Mutating an antibody Fv against glycine cleavage system H protein

The target is the glycine cleavage system H protein from Leptospira biflexa serovar Patoc.

Target sequence: MADTQAKDGYYYTEKHEWVKVEGDVALIGITDFAQNALGDIVFIDLPKPGKQIKAKDSLGTIESVKAAEDLYSPISGEVVETNATLGSNPQAVNAEPFDTWMVKLKNIQTSELGGLLTAAQYKEYVSKLD

Starting Fv, with each chain numbered sequentially: VH: QVQLQESGPGLVKPSETLSLTCTVSGFSPSSYRVHWVRQAPGKGLEWLGVILESGDTEYNTPFTSRLTISVDTSKNQFSLKLSSVTAADTAVYYCARDEGGALDHWGQGTLVTVSS VL: EIVLTQSPDFQSVTPKEKVTITCRASQSISRVLHWYQQKPDQSPKLLIKHASTSASGIPSRFSGSGSGTDFTLTINSLEAEDAATYYCQQRKQEPFTFGQGTKLEIK

Here is the predicted structure of the unmutated complex.
């Protein structure tokens, strides 16, 4: 109920990815709704640094104890870094979904954020899925 | 070193319950998922089910009414019970450790024959 | 249920040859596919995880590739000890099905 929510200042997809812009880079992760639906995460497959990504392209795969789901990029950019802690501690995504970024992109196009959901819009979207 | 070893009766009569144990060493049973897989003679591998670190279980659909997987962490043992067996349940039964989604260590397997 | 179809079912091979085994999924499984080797009268052994990552201790002649529905296991220079049955397994969703197996025999 109270904390399935969204962080103000983040942008969201209908597939439950979030993006947070910090300076000239973007951080990407999944929402609390997504991690809860997945269950305990056991493996996360992320792209190599240097890979060019277009908005809505597959960014990687998140595997839980019961299933695996694709992660899609909310925006275009070049992979700068992936979160190295997720190799040994993928369940950090379950524990702190909004504080656990997965992929960092550079050379982003902030105009693409206009096509994404704000926190308020995402909360409304999720409320209709109940 | 990680080891798993299946044990149990080699012969079970039709309609009875097949009961196996998987004794493990080199890892804590409460820290890893363990799967059961079987292989009928001359046939391929068939996934039966898994027990999670929490103790929760998931079973392959045809077995949901007959299969019970459990763990006794104090004995480092997993157990499989398959009720109402028929000749179709004759197979080698394996337990295997799930690490990061892959079955990285397997037991040697134990053959169970269902025969009158 | 996701069906994995391996090809070929059986292949007679000569040492030093390059051998390719395929696994096709009935729907996308991303890269969530693992390969196992089973030598005669032995339990399965993990070879490749997540389509392309070698398991610990696996000879470099084994490699995997693919994503989505089409996956390949390659043995670059076959050794006699590689005579075995090879299985793919998907972990995309339950039930975690295996392919029917590919048996390699030395000619």
């Amino acid at each position: 109920m109270a904390d399935t929510q969204a962080k103000d200042g983040y942008y969201y997809t209908e597939k439950h990815e979030w993006v947070k812009v910090e300076g000239d880079v973007a951080l990407i992760g999944i929402t609390d709704f997504a991690q809860n639906a997945l269950g305990d995460i056991v493996f996360i497959d992320l792209p190599k640094p240097g890979k060019q990504i277009k908005a809505k392209d597959s960014l990687g795969t998140i595997e839980s104890v019961k299933a695996a789901e694709d992660l899609y990029s909310p925006i275009s950019g070049e992979v700068v870094e992936t979160n190295a802690t997720l190799g040994s501690n993928p369940q950090a995504v379950n524990a702190e979904p909004f504080d656990t970024w997965m992929v960092k992109l550079k050379n982003i196009q902030t105009s693409e954020l206009g096509g994404l959901l704000t926190a308020a819009q995402y909360k409304e979207y999720v409320s209709k899925l109940d | 070193q990680v080891q798993l070893q299946e044990s149990g009766p080699g012969l079970v009569k039709p309609s009875e319950t097949l009961s196996l144990t998987c004794t493990v060493s080199g890892f804590s049973p409460s820290s890893y998922r363990v799967h059961w897989v079987r292989q009928a003679p001359g046939k391929g591998l068939e996934w039966l089910g898994v027990i999670l670190e929490s103790g929760d279980t998931e079973y392959n659909t045809p077995f949901t009414s007959r299969l019970t997987i459990s763990v006794d962490t104090s004995k480092n043992q997993f157990s499989l019970k398959l009720s109402s067996v028929t000749a179709a349940d004759t197979a080698v039964y394996y337990c295997a450790r799930d690490e990061g989604g892959a079955l990285d260590h397997w037991g040697q397997g134990t053959l169970v024959t269902v025969s009158s | 249920e996701i069906v994995l179809t391996q090809s070929p079912d059986f292949q007679s091979v000569t040492p030093k040859e390059k051998v390719t085994i395929t696994c096709r999924a009935s729907q996308s499984i991303s890269r969530v596919l693992h390969w196992y080797q089973q030598k005669p009268d032995q339990s399965p052994k993990l070879l490749i995880k997540h389509a392309s990552t070698s398991a610990s201790g696996i000879p470099s002649r084994f490699s995997g590739s693919g994503s989505g529905t089409d996956f390949t296991l390659t043995i670059n220079s076959l050794e006699a000890e590689d005579a075995a049955t090879y299985y793919c397994q998907q972990r995309k969703q339950e039930p975690f099905t295996f392919g029917q197996g590919t048996k390699l025999e030395i000619k």

Nothing here comes from an experiment: all structures and effects on binding are computed predictions.

1. Light-chain R31K is predicted to be harmful relative to the starting Fv. Light-chain Arg31, in CDR-L1, forms a salt bridge with target Asp45, and with lysine there the complex has no reliable pose. Lysine keeps the positive charge but is shorter and lacks arginine's broad hydrogen-bonding tip, so it may hold the carboxylate less well. The starting Fv remains the current lead.

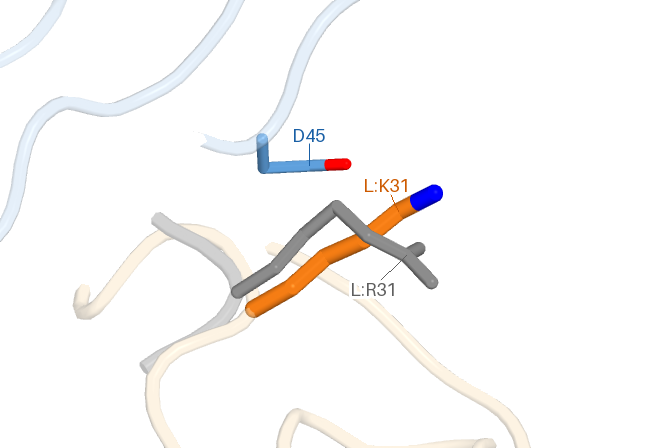
Light-chain R31K beside target Asp45, with the old side chain in gray, the new one in orange and the target in blue. Dashes in these pictures mark polar contacts in a single prediction; the discussion ignores those that don't recur across predictions.

2. Heavy-chain L52F scores below the current lead. Heavy-chain Leu52, in CDR-H2, rests against target Val65, a natural pairing of two aliphatic side chains. The phenylalanine version cannot be placed on the target with confidence, perhaps because a rigid ring fits poorly where the smaller leucine sits.

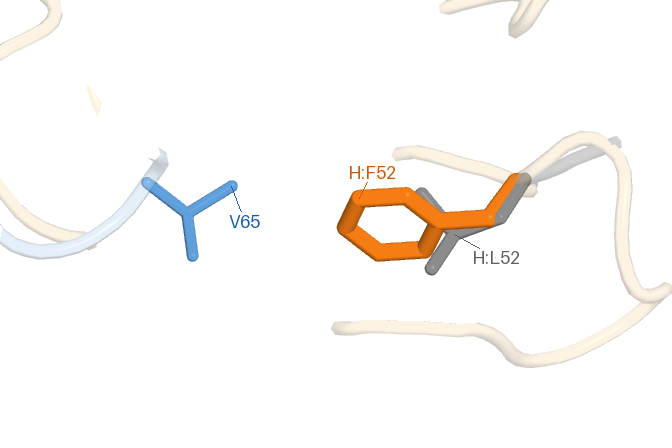
Heavy-chain L52F with target Val65, the old binder overlaid on the new pose.

3. Light-chain R31K + E94A is predicted to be damaging. Besides replacing the arginine that pairs with target Asp45, this design trims light-chain Glu94, a CDR-L3 residue that only grazes target Val65 and Lys66. No dependable pose emerges. Since R31K alone already scores lower, we cannot tell what the alanine contributes.

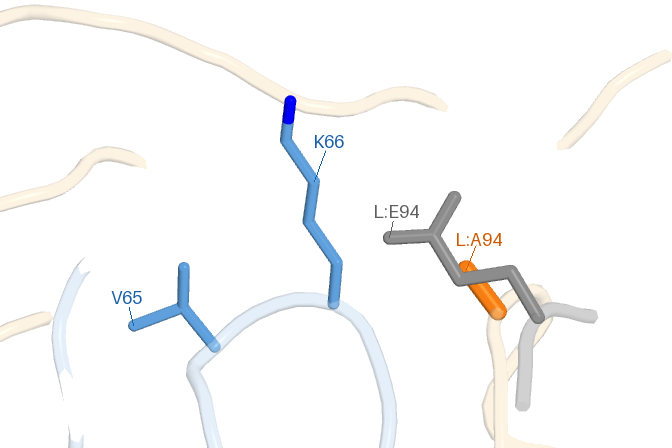
Light-chain E94A with target Val65 and Lys66.

4. Heavy-chain R33I scores far above the current lead. Heavy-chain Arg33, in CDR-H1, lies against target Val42 and Val65, whereas isoleucine touches only Val65. The gain therefore seems to come from the kind of contact. Placing a charge against valines costs it water and offers no counter-charge, while a compact hydrophobic side chain avoids that penalty. This design becomes the current lead.

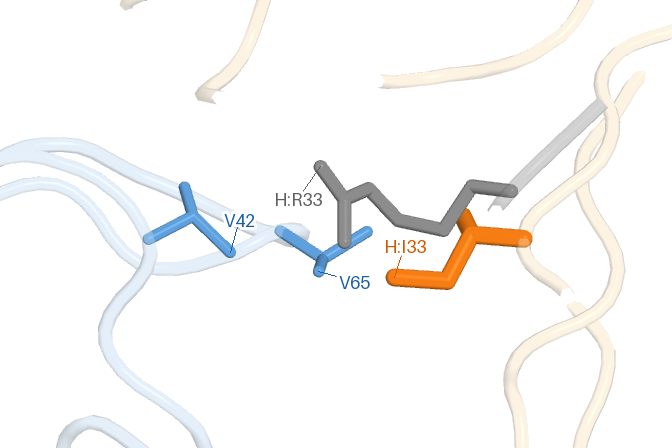
Heavy-chain R33I with target Val42 and Val65.

5. Heavy-chain I33W + light-chain Q93N is predicted to be very harmful. In the current lead, heavy-chain Ile33 sits against target Val65, and light-chain Gln93, in CDR-L3, brushes target Lys66. The mutant has no trustworthy pose. Tryptophan may be too bulky for the space beside the valine, but the shortened light-chain amide could share the blame.

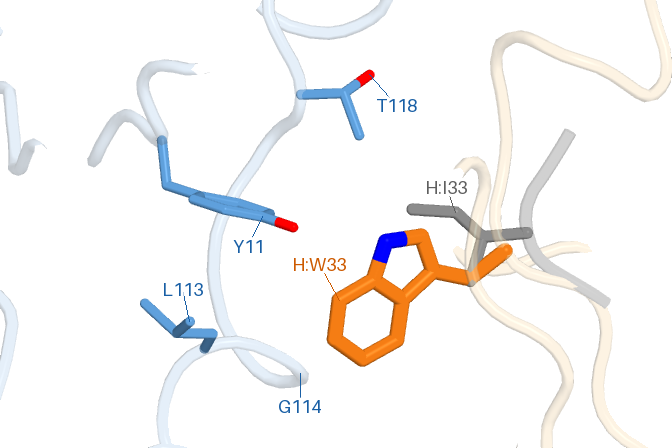
Heavy-chain I33W with target Tyr11, Leu113, Gly114 and Thr118, the old binder overlaid on the new pose.

6. Light-chain R31K, now alongside heavy-chain Ile33, is predicted to be harmless, scoring about level with the current lead. The salt bridge to target Asp45 fades to a glancing contact. Compare design 1: the improved heavy chain may make this bridge less necessary, a reminder that a mutation's effect depends on its background. With nothing gained, the arginine stays.

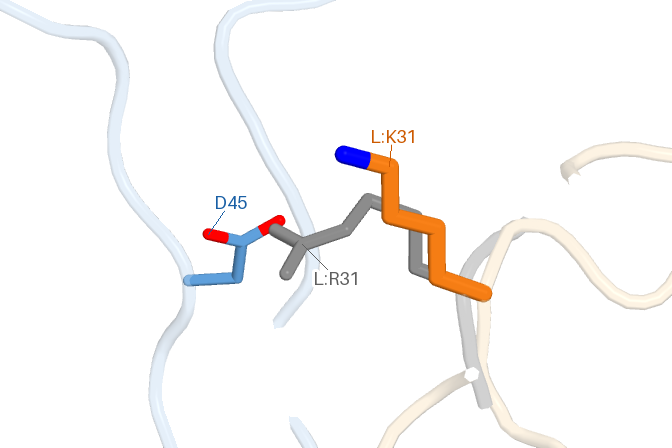
Light-chain R31K with target Asp45.

7. Heavy-chain I33M + V50F scores far below the current lead. Both positions, in CDR-H1 and CDR-H2 respectively, contact target Val65 before and after. Elsewhere, light-chain Lys92 gains a salt bridge with target Glu69, and light-chain Val32 loses its contact with target Glu63. These changes do not readily explain so large a drop. Two bigger side chains may crowd one valine, though neither mutation is tested alone.

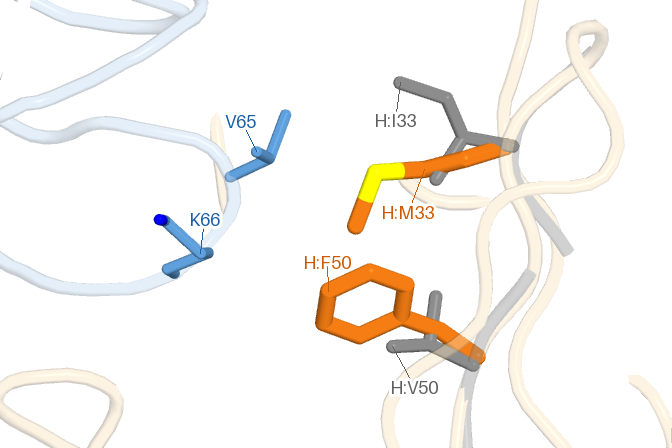
Heavy-chain I33M + V50F with target Val65 and Lys66.

8. For light-chain R91G + K92L, the prediction is severely damaging. In CDR-L3 of the current lead, Arg91 skims target Val65, Ala67 and Ala68, while light-chain Lys92 lies against target Ala68 and hydrogen-bonds to its backbone. The mutant's placement is uncertain. Removing two positive charges near an acidic stretch of the target could be responsible, as could a glycine that loosens the loop.

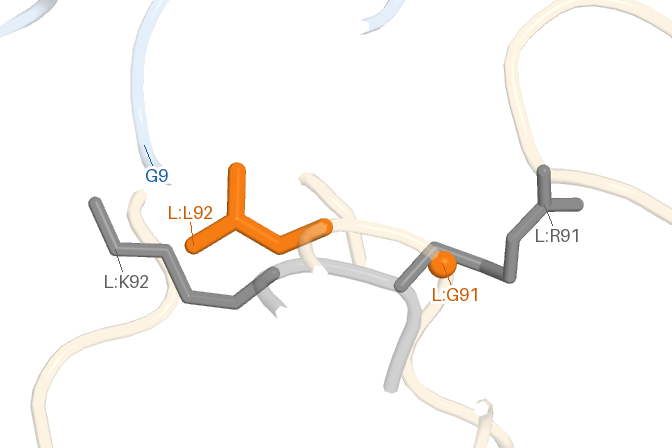
Light-chain R91G + K92L with target Gly9, the old binder overlaid on the new pose.

9. Heavy-chain E53R is predicted to be harmful. Heavy-chain Glu53, in CDR-H2, has no consistent partner on the target, and arginine reaches out to form a salt bridge with target Asp40. However, light-chain Phe96 loses its contact with target Lys66. The new pairing may pull the Fv slightly out of position, so judge an added salt bridge together with what changes around it.

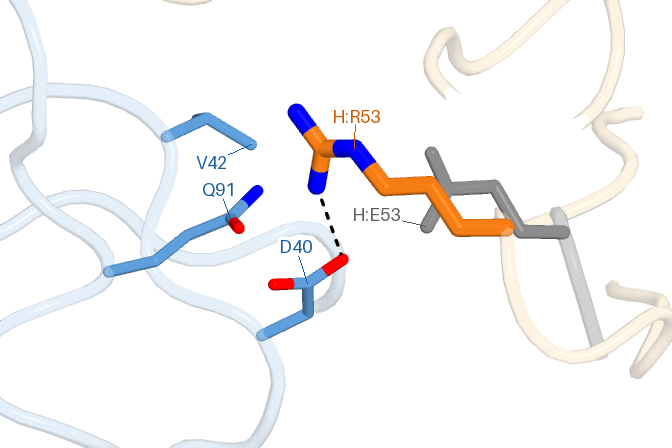
Heavy-chain E53R with target Asp40, Val42 and Gln91.

10. Light-chain V32F is predicted to be advantageous. Valine at this CDR-L1 position touches target Glu63 and Ala68, and phenylalanine extends that footprint to Thr61, Glu69 and Asp70. All are strand residues, and a flat ring probably covers their surface better. Light-chain His50 and Lys92 give up packing against target Phe43 and Ala68, respectively. Meanwhile heavy-chain Ile33 reaches target Val42, and heavy-chain Asp56 comes up against target Asp40, bringing like charges together. This design becomes the current lead.

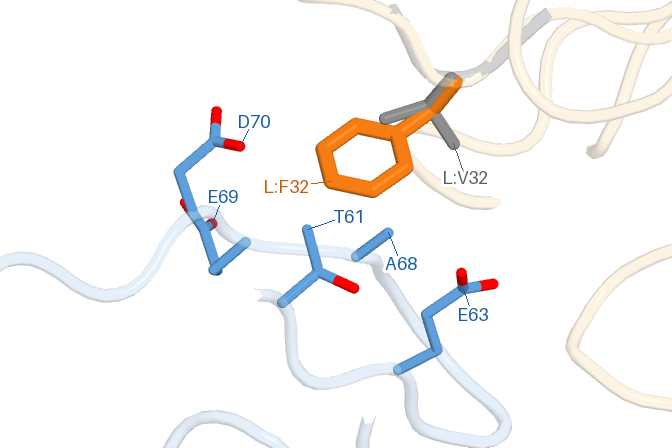
Light-chain V32F with target Thr61, Glu63, Ala68, Glu69 and Asp70, the old binder overlaid on the new pose.

11. Heavy-chain D56V + light-chain K92F is predicted to be tolerated, with essentially no net change. In CDR-H2, valine removes the negative charge beside target Asp40 and touches both that residue and Val65. Light-chain Phe92 keeps the main-chain hydrogen bond with target Ala68 but loses lysine's other bond to that backbone and its salt bridge with target Glu69. Heavy-chain Val50 and Leu52 also lose contact with target Val65 and Asp40, respectively. A gain and a loss may be cancelling, and neither mutation is kept.

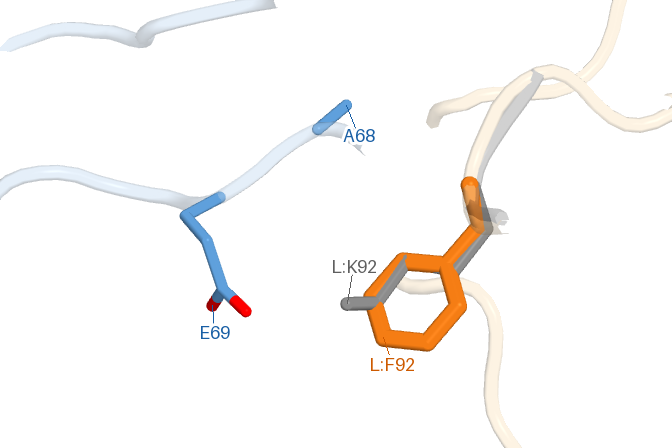
Light-chain K92F with target Ala68 and Glu69.

12. Light-chain Q93F scores far below the current lead. Light-chain Gln93 makes only faint contact with target Lys66 and Ala67, yet replacing it leaves no credible pose. Such light contacts do not account for the result. Possibly the large ring cannot fit without disturbing CDR-L3.

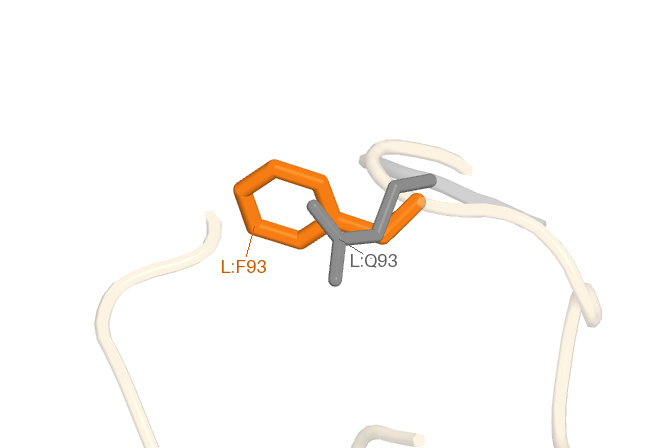
Light-chain Q93F, the old binder overlaid on the new pose, with no target residue near enough to draw.

13. Light-chain K92P is predicted to be highly damaging. Light-chain Lys92 pairs its backbone with that of target Ala68 and its charge with target Glu69, and the proline version finds no reliable pose. Proline has no charge or backbone NH and restricts the shape of the chain, so it plausibly undermines both interactions.

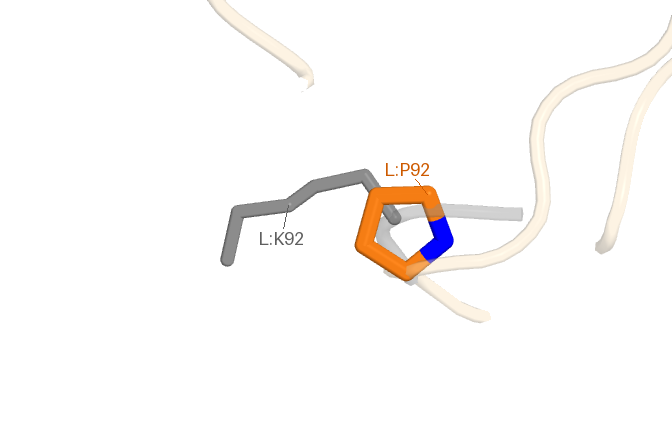
Light-chain K92P, the old binder overlaid on the new pose, with no target residue within drawing range.

14. On its own, light-chain K92F scores far below the current lead. Phenylalanine cannot replace lysine's salt bridge with target Glu69, and the pose is now too uncertain to say whether the backbone bond to target Ala68 survives. Design 11 differs only by heavy-chain D56V, which suggests that the valine there compensates for a costly mutation, perhaps by relieving repulsion at target Asp40.

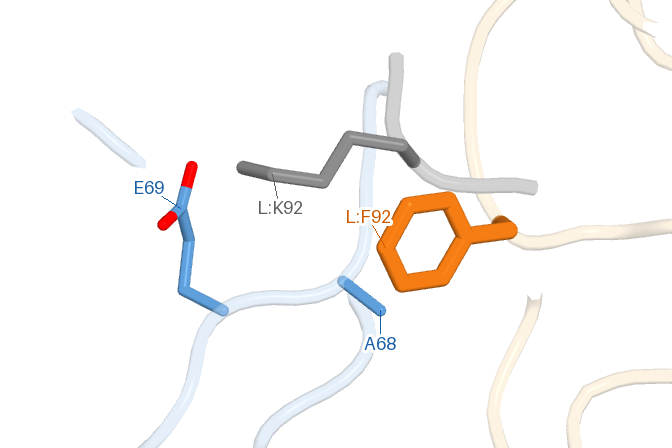
Light-chain K92F with target Ala68 and Glu69.

15. Light-chain R91Q is predicted to be very harmful. In the current lead, light-chain Arg91 forms a salt bridge with target Glu63 and a hydrogen bond to the backbone of target Ser64, a larger role than it has in the lead used for design 8. Glutamine yields no dependable pose. Being neutral, it cannot supply the bridge, and it may be too short to reach that backbone.

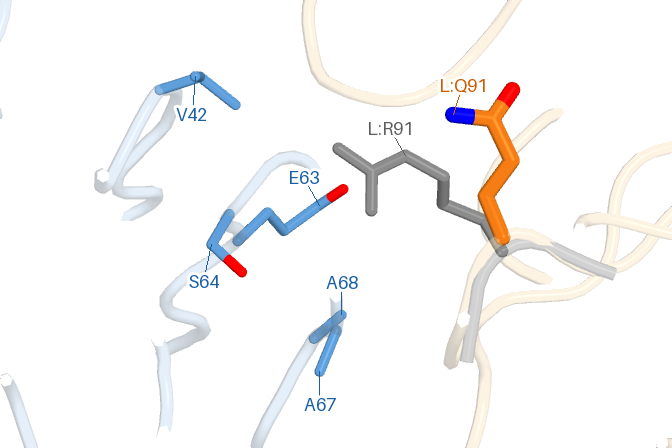
Light-chain R91Q with target Val42, Glu63, Ser64, Ala67 and Ala68.

16. Heavy-chain D56N + light-chain I29V is predicted to be helpful. Asparagine has nearly the shape of aspartate but is neutral and can donate a hydrogen bond, and it makes one to target Asp40 where like charges previously met. Light-chain position 29, in CDR-L1, has no persistent target contact with either side chain. The heavy-chain mutation is thus the likelier cause, although the two are not separated. Both enter the current lead.

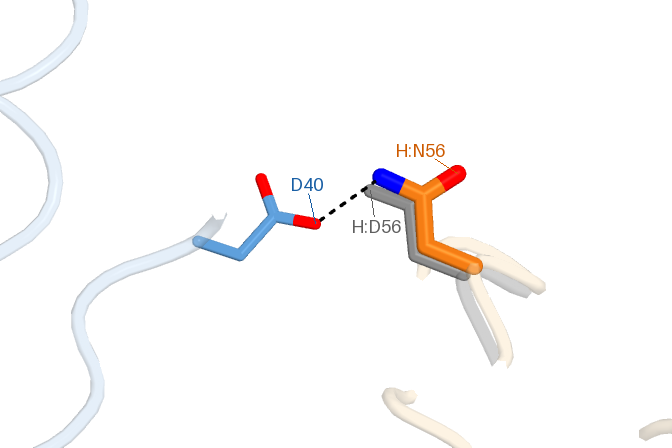
Heavy-chain D56N with target Asp40.

17. Light-chain Q93V scores about level with the current lead. Like glutamine, valine only brushes target Lys66 and Ala67, while light-chain His50 picks up packing against target Glu63. Set beside design 12, this suggests that the position accepts a nonpolar side chain as long as it is not bulky. The glutamine stays.

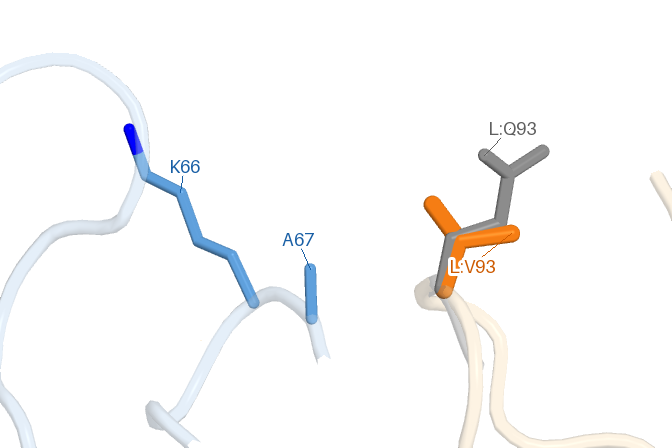
Light-chain Q93V with target Lys66 and Ala67.

18. Light-chain H50Y is predicted to be damaging. Histidine at this CDR-L2 position hydrogen-bonds to target Glu63, and tyrosine keeps such a bond while also pressing against the glutamate. Light-chain Arg91 gains a hydrogen bond to the backbone of target Ala67, but light-chain Phe32 loses its contact with target Glu63. The larger ring may compete with that phenylalanine for the same surface, and the histidine is retained.

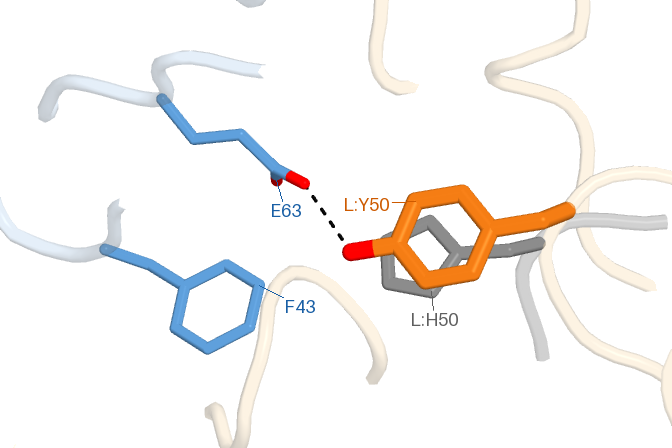
Light-chain H50Y with target Phe43 and Glu63.

The best overall is design 16, which carries heavy-chain R33I + D56N and light-chain I29V + V32F. It scores far above the starting Fv, and its interface is predicted with confidence.

Final sequence: VH: QVQLQESGPGLVKPSETLSLTCTVSGFSPSSYIVHWVRQAPGKGLEWLGVILESGNTEYNTPFTSRLTISVDTSKNQFSLKLSSVTAADTAVYYCARDEGGALDHWGQGTLVTVSS VL: EIVLTQSPDFQSVTPKEKVTITCRASQSVSRFLHWYQQKPDQSPKLLIKHASTSASGIPSRFSGSGSGTDFTLTINSLEAEDAATYYCQQRKQEPFTFGQGTKLEIK

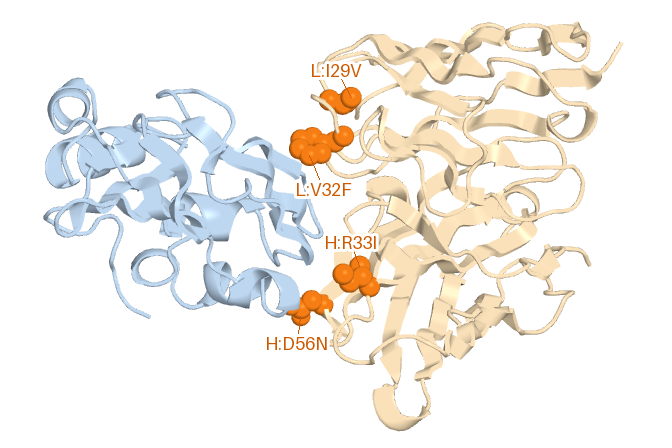
The whole final complex, with the target in pale blue, the binder in pale orange and the side chains that differ from the start as orange spheres.

The predictions favor a binder that surrounds the target loop from Val65 to Ala67 and covers the strands on either side. Around target Val42 and Val65, they favor modest aliphatic side chains: heavy-chain Ile33, Val50 and Leu52. Arginine at heavy-chain position 33 does much worse than isoleucine, and every design that puts an aromatic ring in this cluster scores lower, although only L52F tests one alone. Heavy-chain Glu58 and light-chain Phe96 lie against target Val65 and Lys66, and light-chain Glu94 bonds to the backbone of that lysine. Facing target Asp40, a neutral residue such as asparagine appears preferable to aspartate at heavy-chain position 56, whereas reaching for a salt bridge from heavy-chain position 53 is predicted to be harmful.

Along the target's acidic strands, the predictions favor a broad ring at light-chain position 32 with polar partners around it. Light-chain His50 and Ser30 hydrogen-bond to target Glu63 and Asp70, respectively. Light-chain Arg91 reaches the backbone of target Ser64, and light-chain Lys92 engages both the Ala68 backbone and Glu69 of the target. In the light chain, the changes to avoid are removing either of those positive charges, putting proline at position 92, putting a bulky ring at position 93 and enlarging His50 to tyrosine.